# Editing a nanobody against an HTH arsR-type domain-containing protein from Actinophytocola sp.

Target sequence: MDHDEVAERRFDVSRALDNRVRLAVLCALAAGDVPVADLVERMGGTVPGHLTVLRAAGLVDTGLAGRVRLASLHVVALLRALDAVASVERQPSG

Starting nanobody, numbered sequentially along the chain: EVQLVESGGGLVQAGGSLRLSCVASGITISGRMLAWYRQPPGNERDWVATIMRSGALYADSVKGRFTVSRDNAKNTLYLQMNSLEPEDTATYYCWDLDNRIWGQGTLVTVSS

The predicted pose of the binder on its target:
Amino acid sequence: MDHDEVAERRFDVSRALDNRVRLAVLCALAAGDVPVADLVERMGGTVPGHLTVLRAAGLVDTGLAGRVRLASLHVVALLRALDAVASVERQPSG
Amino acid sequence: EVQLVESGGGLVQAGGSLRLSCVASGITISGRMLAWYRQPPGNERDWVATIMRSGALYADSVKGRFTVSRDNAKNTLYLQMNSLEPEDTATYYCWDLDNRIWGQGTLVTVSS
């Protein structure tokens, strides 16, 4: 696999995760697929634009009847890993 | 066996408050990603909030009114619901992302 292609995919995913609304969308999808209309009602009119970004990064898919789902359970594992790293307690200096 | 048991639901007037509990057994809730969902009558389950080690995320419809928290010593997840509205009427469920299991739910009815 071309090194530049791998780096570009990682960049797209990193950009997609740098937004609180997109993180909330991923959390909302963790238990199963959700109709786009329900996501809009729940999180507002900016959701379609956020879904475009998440889809382009390969984090979500749109299935039958306009229902959105996580692209794989790896997305849940990614959220868990980011949370674990961000939450590591640091030892005091000394 | 992992189990989640919700409680604390009931009938409350609009503007009122309730605190829901979700007691876990078979797992330790400390550090887990846990969520509250709700199912209004005749509708699909709706995401309400997710608690993580780093904080919590909320649906727009409940921000500023609901607070999710946990008590690690009691192995219990809480949902504090303030300024309740009739549209908050639903069965509320807790959900464990790691084991992908649901509790049995607790009914909240908000009267006008």

All structures here are computed, and every effect on binding is inferred from those models rather than measured.

## Aspartate in place of Ser54

Aspartate in place of Ser54, in CDR2, probably makes a worse binder. Serine's side chain and backbone both hydrogen-bond to the target's Asp83, whereas aspartate keeps only a backbone bond, now to Ser87. Repulsion between neighbouring carboxylates may be responsible. Ser54 stays.

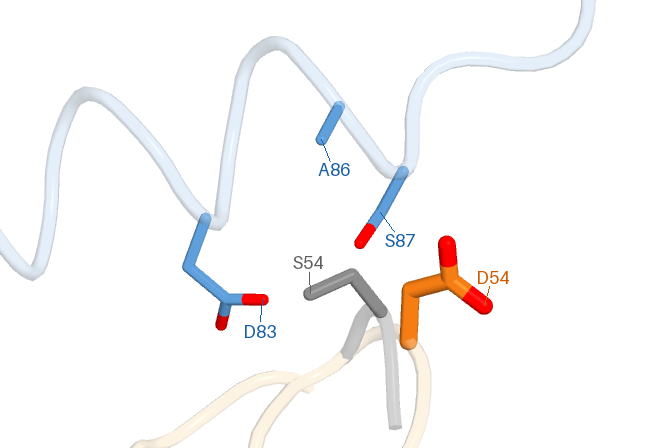
Aspartate in place of Ser54 near Asp83, Ala86 and Ser87, with the old side chain gray, the new one orange and target residues blue. Only one of the repeated predictions is pictured each time, with dashes for its possible hydrogen bonds; the discussion ignores those that don't recur across predictions.

## Asparagine in place of Arg100

The variant with asparagine in place of Arg100, in CDR3, seems to bind less strongly than the parent sequence in the model. Arginine hydrogen-bonds to the backbone of the target's Ala30. Asparagine, perhaps too short to reach, makes no lasting contact, and the binder's Leu97 also leaves Ala30. Arg100 stays.

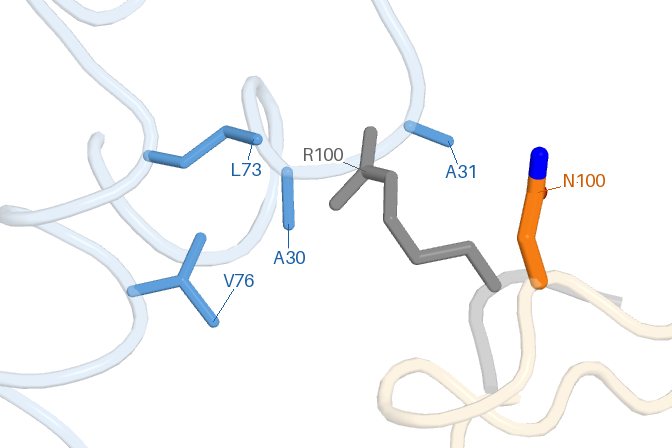
Asparagine in place of Arg100, with the target's Ala30, Ala31, Leu73 and Val76.

## Methionine in place of Ser54

With methionine in place of Ser54, the modelled interface is plausibly more stable. Methionine gives up the side-chain hydrogen bond to the target's Asp83 but keeps the backbone one, and lies against Leu82, Asp83 and Ala86. Covering this partly nonpolar helix end apparently outweighs the lost bond. Met54 enters the parent sequence.

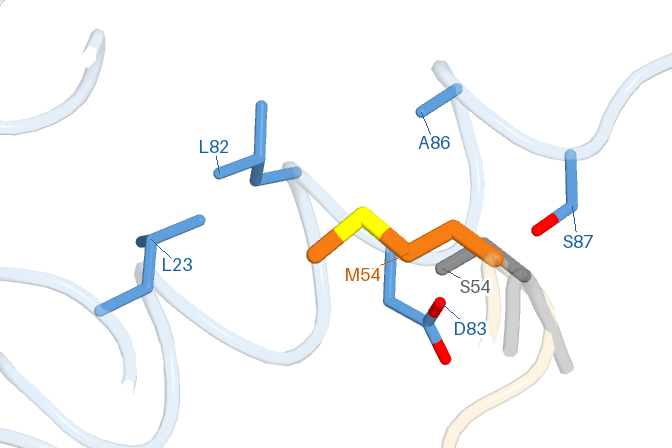
Methionine in place of Ser54, with the target's Leu23, Leu82, Asp83, Ala86 and Ser87.

## Glycine in place of Leu57

Glycine in place of Leu57, in CDR2, costs a great deal of predicted affinity. Leucine rests on the target's helical Leu23 and Ala24, while the glycine variant finds no reliable binding position. Removing the side chain presumably uncovers this hydrophobic patch and loosens the loop. Leu57 stays.

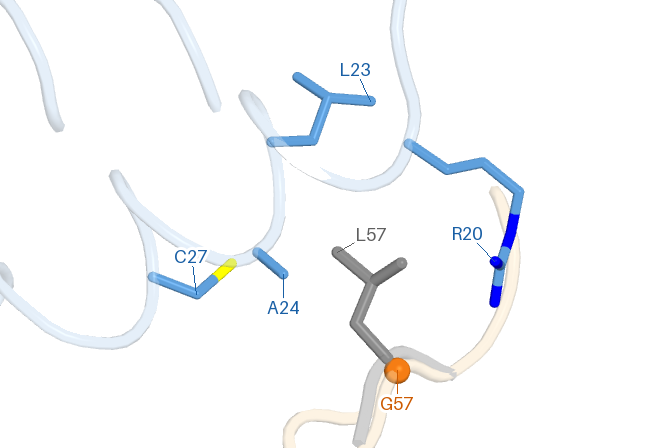
Glycine in place of Leu57, laid onto the parent's pose beside the target's Arg20, Leu23, Ala24 and Cys27.

## Valine in place of Thr50

With valine in place of Thr50, in CDR2, the binder is predicted to bind far more loosely. Threonine touches the target's Cys27, but the variant cannot be placed with confidence. The two side chains are similar in shape, so the hydroxyl may matter, although the contacts do not show how. Thr50 stays.

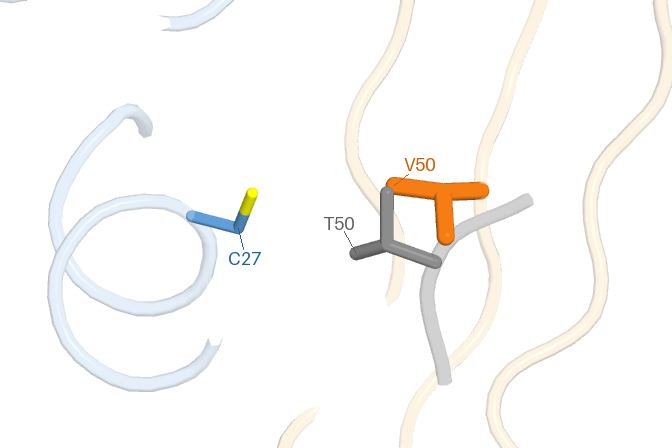
Valine in place of Thr50, with the target's Cys27.

## Serine in place of Leu97

Serine in place of Leu97, in CDR3, is probably a neutral change. Leucine's contact with the target's Ala30 gives way to a backbone hydrogen bond to Arg80, and the two may roughly cancel. The parent sequence keeps Leu97.

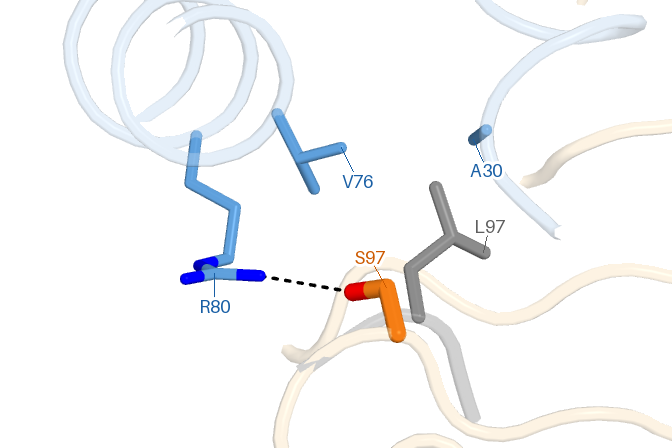
Serine in place of Leu97, with the target's Ala30, Val76 and Arg80.

## Histidine in place of Met54

In the model, the variant with histidine in place of Met54 appears to bind less strongly than the parent sequence. Histidine touches only the target's Ser87, giving up Leu82, Ala86 and the backbone bond to Asp83. A rigid, polar ring may fit this helix end less well than flexible methionine. Met54 stays.

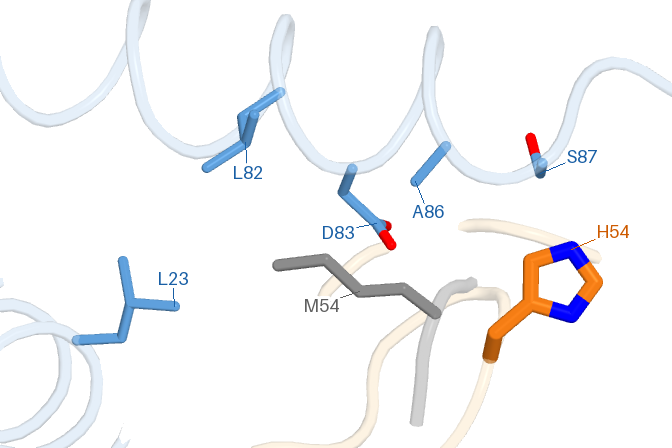
Histidine in place of Met54, with the target's Leu23, Leu82, Asp83, Ala86 and Ser87.

## Phenylalanine in place of Met52

With phenylalanine in place of Met52, in CDR2, the computed interface is much less stable. The ring keeps methionine's contact with the target's Asp83 and adds Cys27. However, the binder's Met54 loses Leu82 and its backbone bond to Asp83, and its Asp46 comes near the like-charged Asp38. The ring seems to shift its neighbours out of position. Met52 stays.

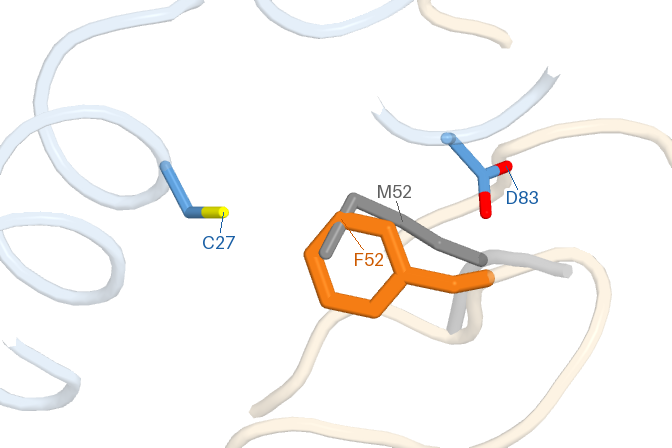
Phenylalanine in place of Met52, with the target's Cys27 and Asp83.

## Arginine in place of Met52

Predicted affinity falls sharply with arginine in place of Met52. Methionine lies against the target's Asp83, which could in principle pair with arginine, yet no dependable complex emerges. As with phenylalanine, the site may not accommodate a larger side chain. Met52 stays.

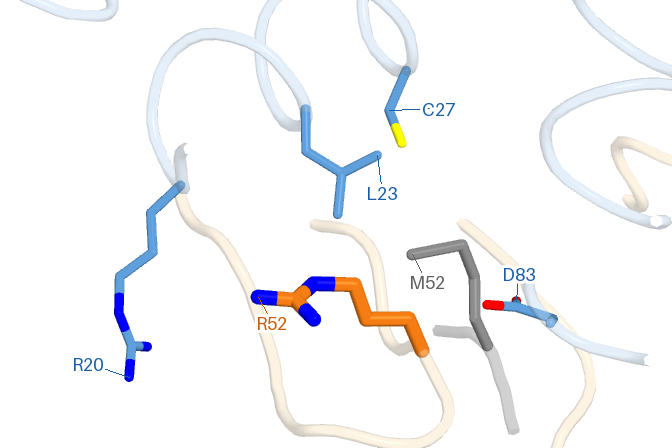
Arginine in place of Met52, with the target's Arg20, Leu23, Cys27 and Asp83.

## Lysine in place of Thr50

With lysine in place of Thr50, binding is expected to be much looser. Threonine sits against the target's Cys27, while the lysine variant has no convincing placement. A long, charged side chain is probably hard to bury there. Thr50 stays.

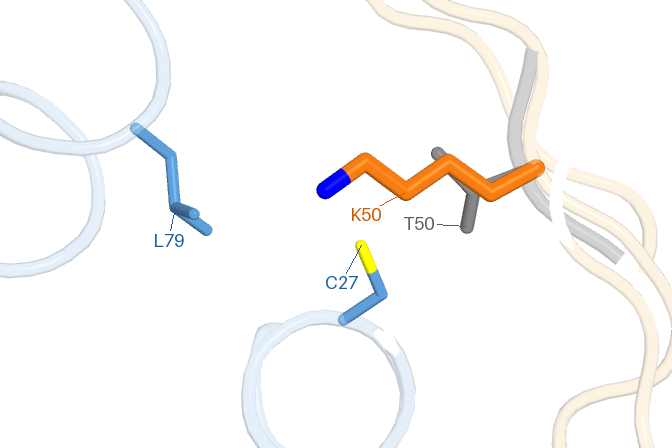
Lysine in place of Thr50, laid onto the parent's pose beside the target's Cys27 and Leu79.

## Phenylalanine in place of Leu57

Phenylalanine in place of Leu57 probably makes a better binder. The ring retains leucine's contacts with the target's Leu23 and Ala24 and extends to Arg20 and Cys27, while the binder's Ala56 gains a backbone hydrogen bond to Arg20. A broad, flat side chain seems to cover this helix face more fully. Phe57 joins Met54 in the parent sequence.

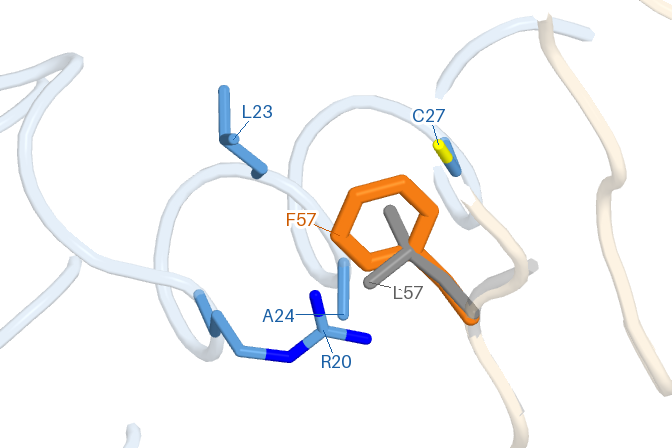
Phenylalanine in place of Leu57, with the target's Arg20, Leu23, Ala24 and Cys27.

## Histidine in place of Thr50

The variant with histidine in place of Thr50 seems, by prediction, to bind far less strongly than the parent sequence. Histidine still touches the target's Cys27, but the binder's Trp47 and Phe57 no longer do, and its Met33 leaves Leu79. The ring may wedge the surfaces apart. Thr50 stays.

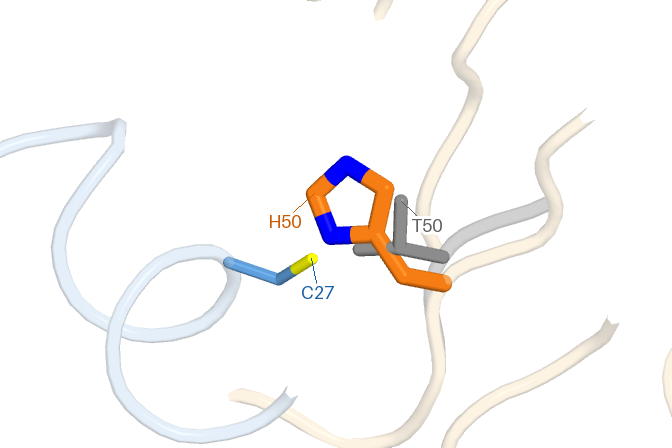
Histidine in place of Thr50, with the target's Cys27.

## Tyrosine in place of Arg100

With tyrosine in place of Arg100, the modelled interface is much less stable. Arginine bonds to the target's Ala30 backbone and, in this parent, also touches Leu73. The tyrosine variant settles into no trustworthy position. Like asparagine, tyrosine lacks arginine's charge and flexible reach, either of which may be needed. Arg100 stays.

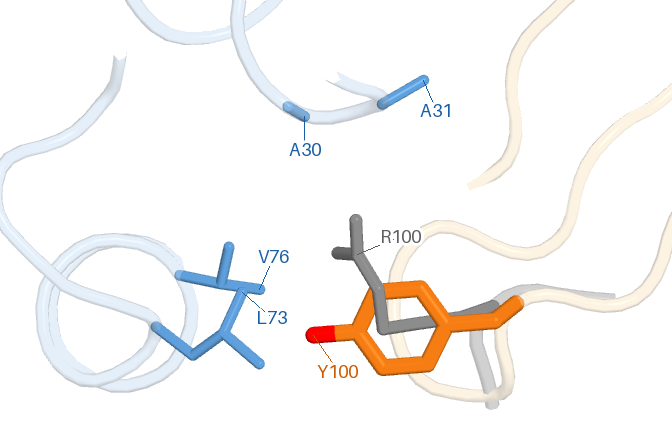
Tyrosine in place of Arg100, laid onto the parent's pose beside the target's Ala30, Ala31, Leu73 and Val76.

## Tryptophan in place of Thr50

Tryptophan in place of Thr50 brings a large loss of predicted affinity. It keeps the contact with the target's Cys27, hydrogen-bonds to that residue's backbone and reaches Ala30. Meanwhile the binder's Trp47 loses Ala24 and Cys27, and its Phe57 loses Cys27. Crowding fits this result, but valine's loss suggests that the site needs threonine's chemistry as well as its size. Thr50 stays.

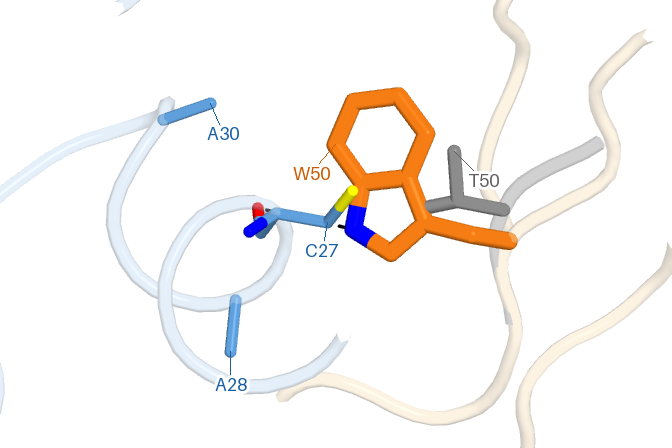
Tryptophan in place of Thr50, with the target's Cys27, Ala28 and Ala30.

## Isoleucine in place of Phe57

With isoleucine in place of Phe57, the binder is expected to bind more loosely. Of the target residues under the ring, isoleucine reaches only Ala24, and the bond from the binder's Ala56 to Arg20 disappears. Hydrophobicity without breadth seems insufficient. Phe57 stays.

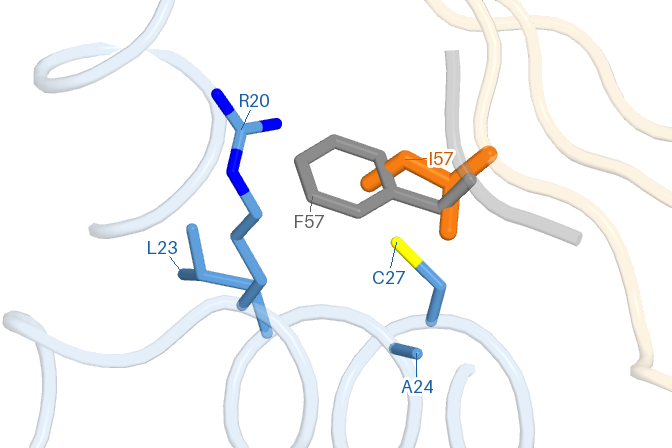
Isoleucine in place of Phe57, with the target's Arg20, Leu23, Ala24 and Cys27.

## Proline in place of Phe57

Proline in place of Phe57 probably gives a worse binder. It too touches only the target's Ala24, and the binder's Ala56 again loses Arg20. Its compact ring is likely too small to span the patch. Phe57 stays.

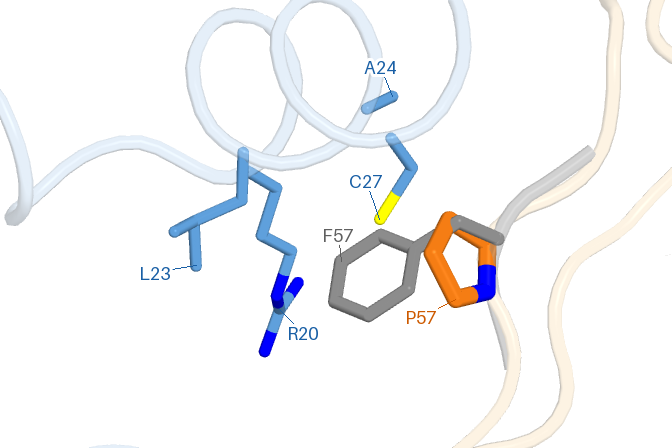
Proline in place of Phe57, with the target's Arg20, Leu23, Ala24 and Cys27.

## Tyrosine in place of Trp95

The variant with tyrosine in place of Trp95, in CDR3, is predicted to bind about as strongly as the parent sequence. Tyrosine keeps the contact with the target's Ala31 but not Ala30, and the binder's Arg100 loses its bond to Ala30. The smaller ring apparently suffices, and that bond alone may not explain Arg100's value. Trp95 stays.

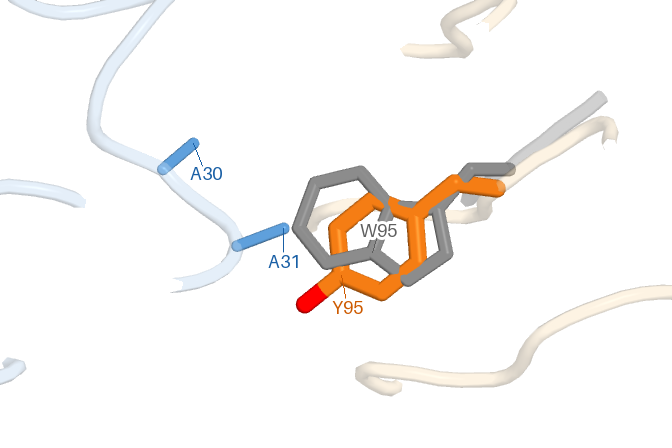
Tyrosine in place of Trp95, with the target's Ala30 and Ala31.

## Serine in place of Phe57

With serine in place of Phe57, the computed interface is far less stable. Phenylalanine covers the target's Arg20, Leu23, Ala24 and Cys27, whereas the serine variant yields no credible complex. Like glycine, serine presumably offers this patch too little nonpolar surface. Phe57 stays.

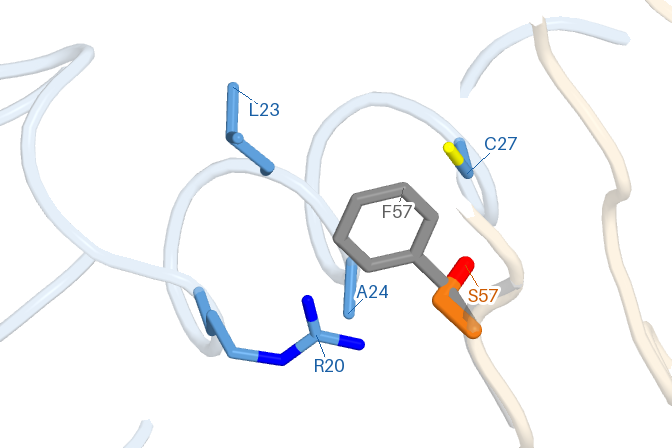
Serine in place of Phe57, laid onto the parent's pose beside the target's Arg20, Leu23, Ala24 and Cys27.

## The final design and what the target wants

The best design carries methionine in place of Ser54 and phenylalanine in place of Leu57. It is predicted to bind far better than the starting nanobody, with a confidently modelled interface.

Final sequence: EVQLVESGGGLVQAGGSLRLSCVASGITISGRMLAWYRQPPGNERDWVATIMRMGAFYADSVKGRFTVSRDNAKNTLYLQMNSLEPEDTATYYCWDLDNRIWGQGTLVTVSS

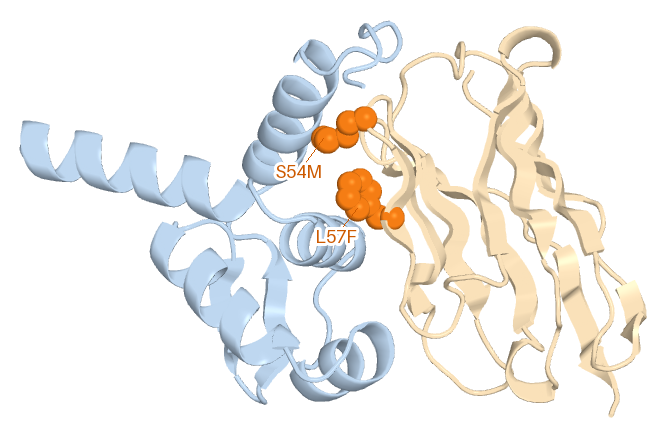
The whole final complex, with the target pale blue, the binder pale orange and the side chains that differ from the start as orange spheres.

The predictions favor nonpolar coverage of two target surfaces. The helix face from Arg20 to Cys27 suits a broad aromatic ring at binder position 57, alongside Trp47. The helix end at Leu82 and Asp83 suits a flexible, hydrophobic methionine at position 54 that preserves the backbone bond to Asp83.

They also favor keeping the binder's Thr50 against Cys27, Met52 against Asp83, and Arg100 near Ala30 and Leu73, while positions 95 and 97 each tolerate the one substitution tried. Salt bridges from the binder's Glu44, Asp46 and Asp98 to the target's Arg67, Arg42 and Arg80, respectively, persist in the final model, though no edit tests them.

The models argue against small side chains at 57, aspartate or histidine at 54, larger residues at 52, and every replacement tried at 50 and 100. A side chain that gains contacts of its own can still weaken predicted binding when its neighbours lose theirs.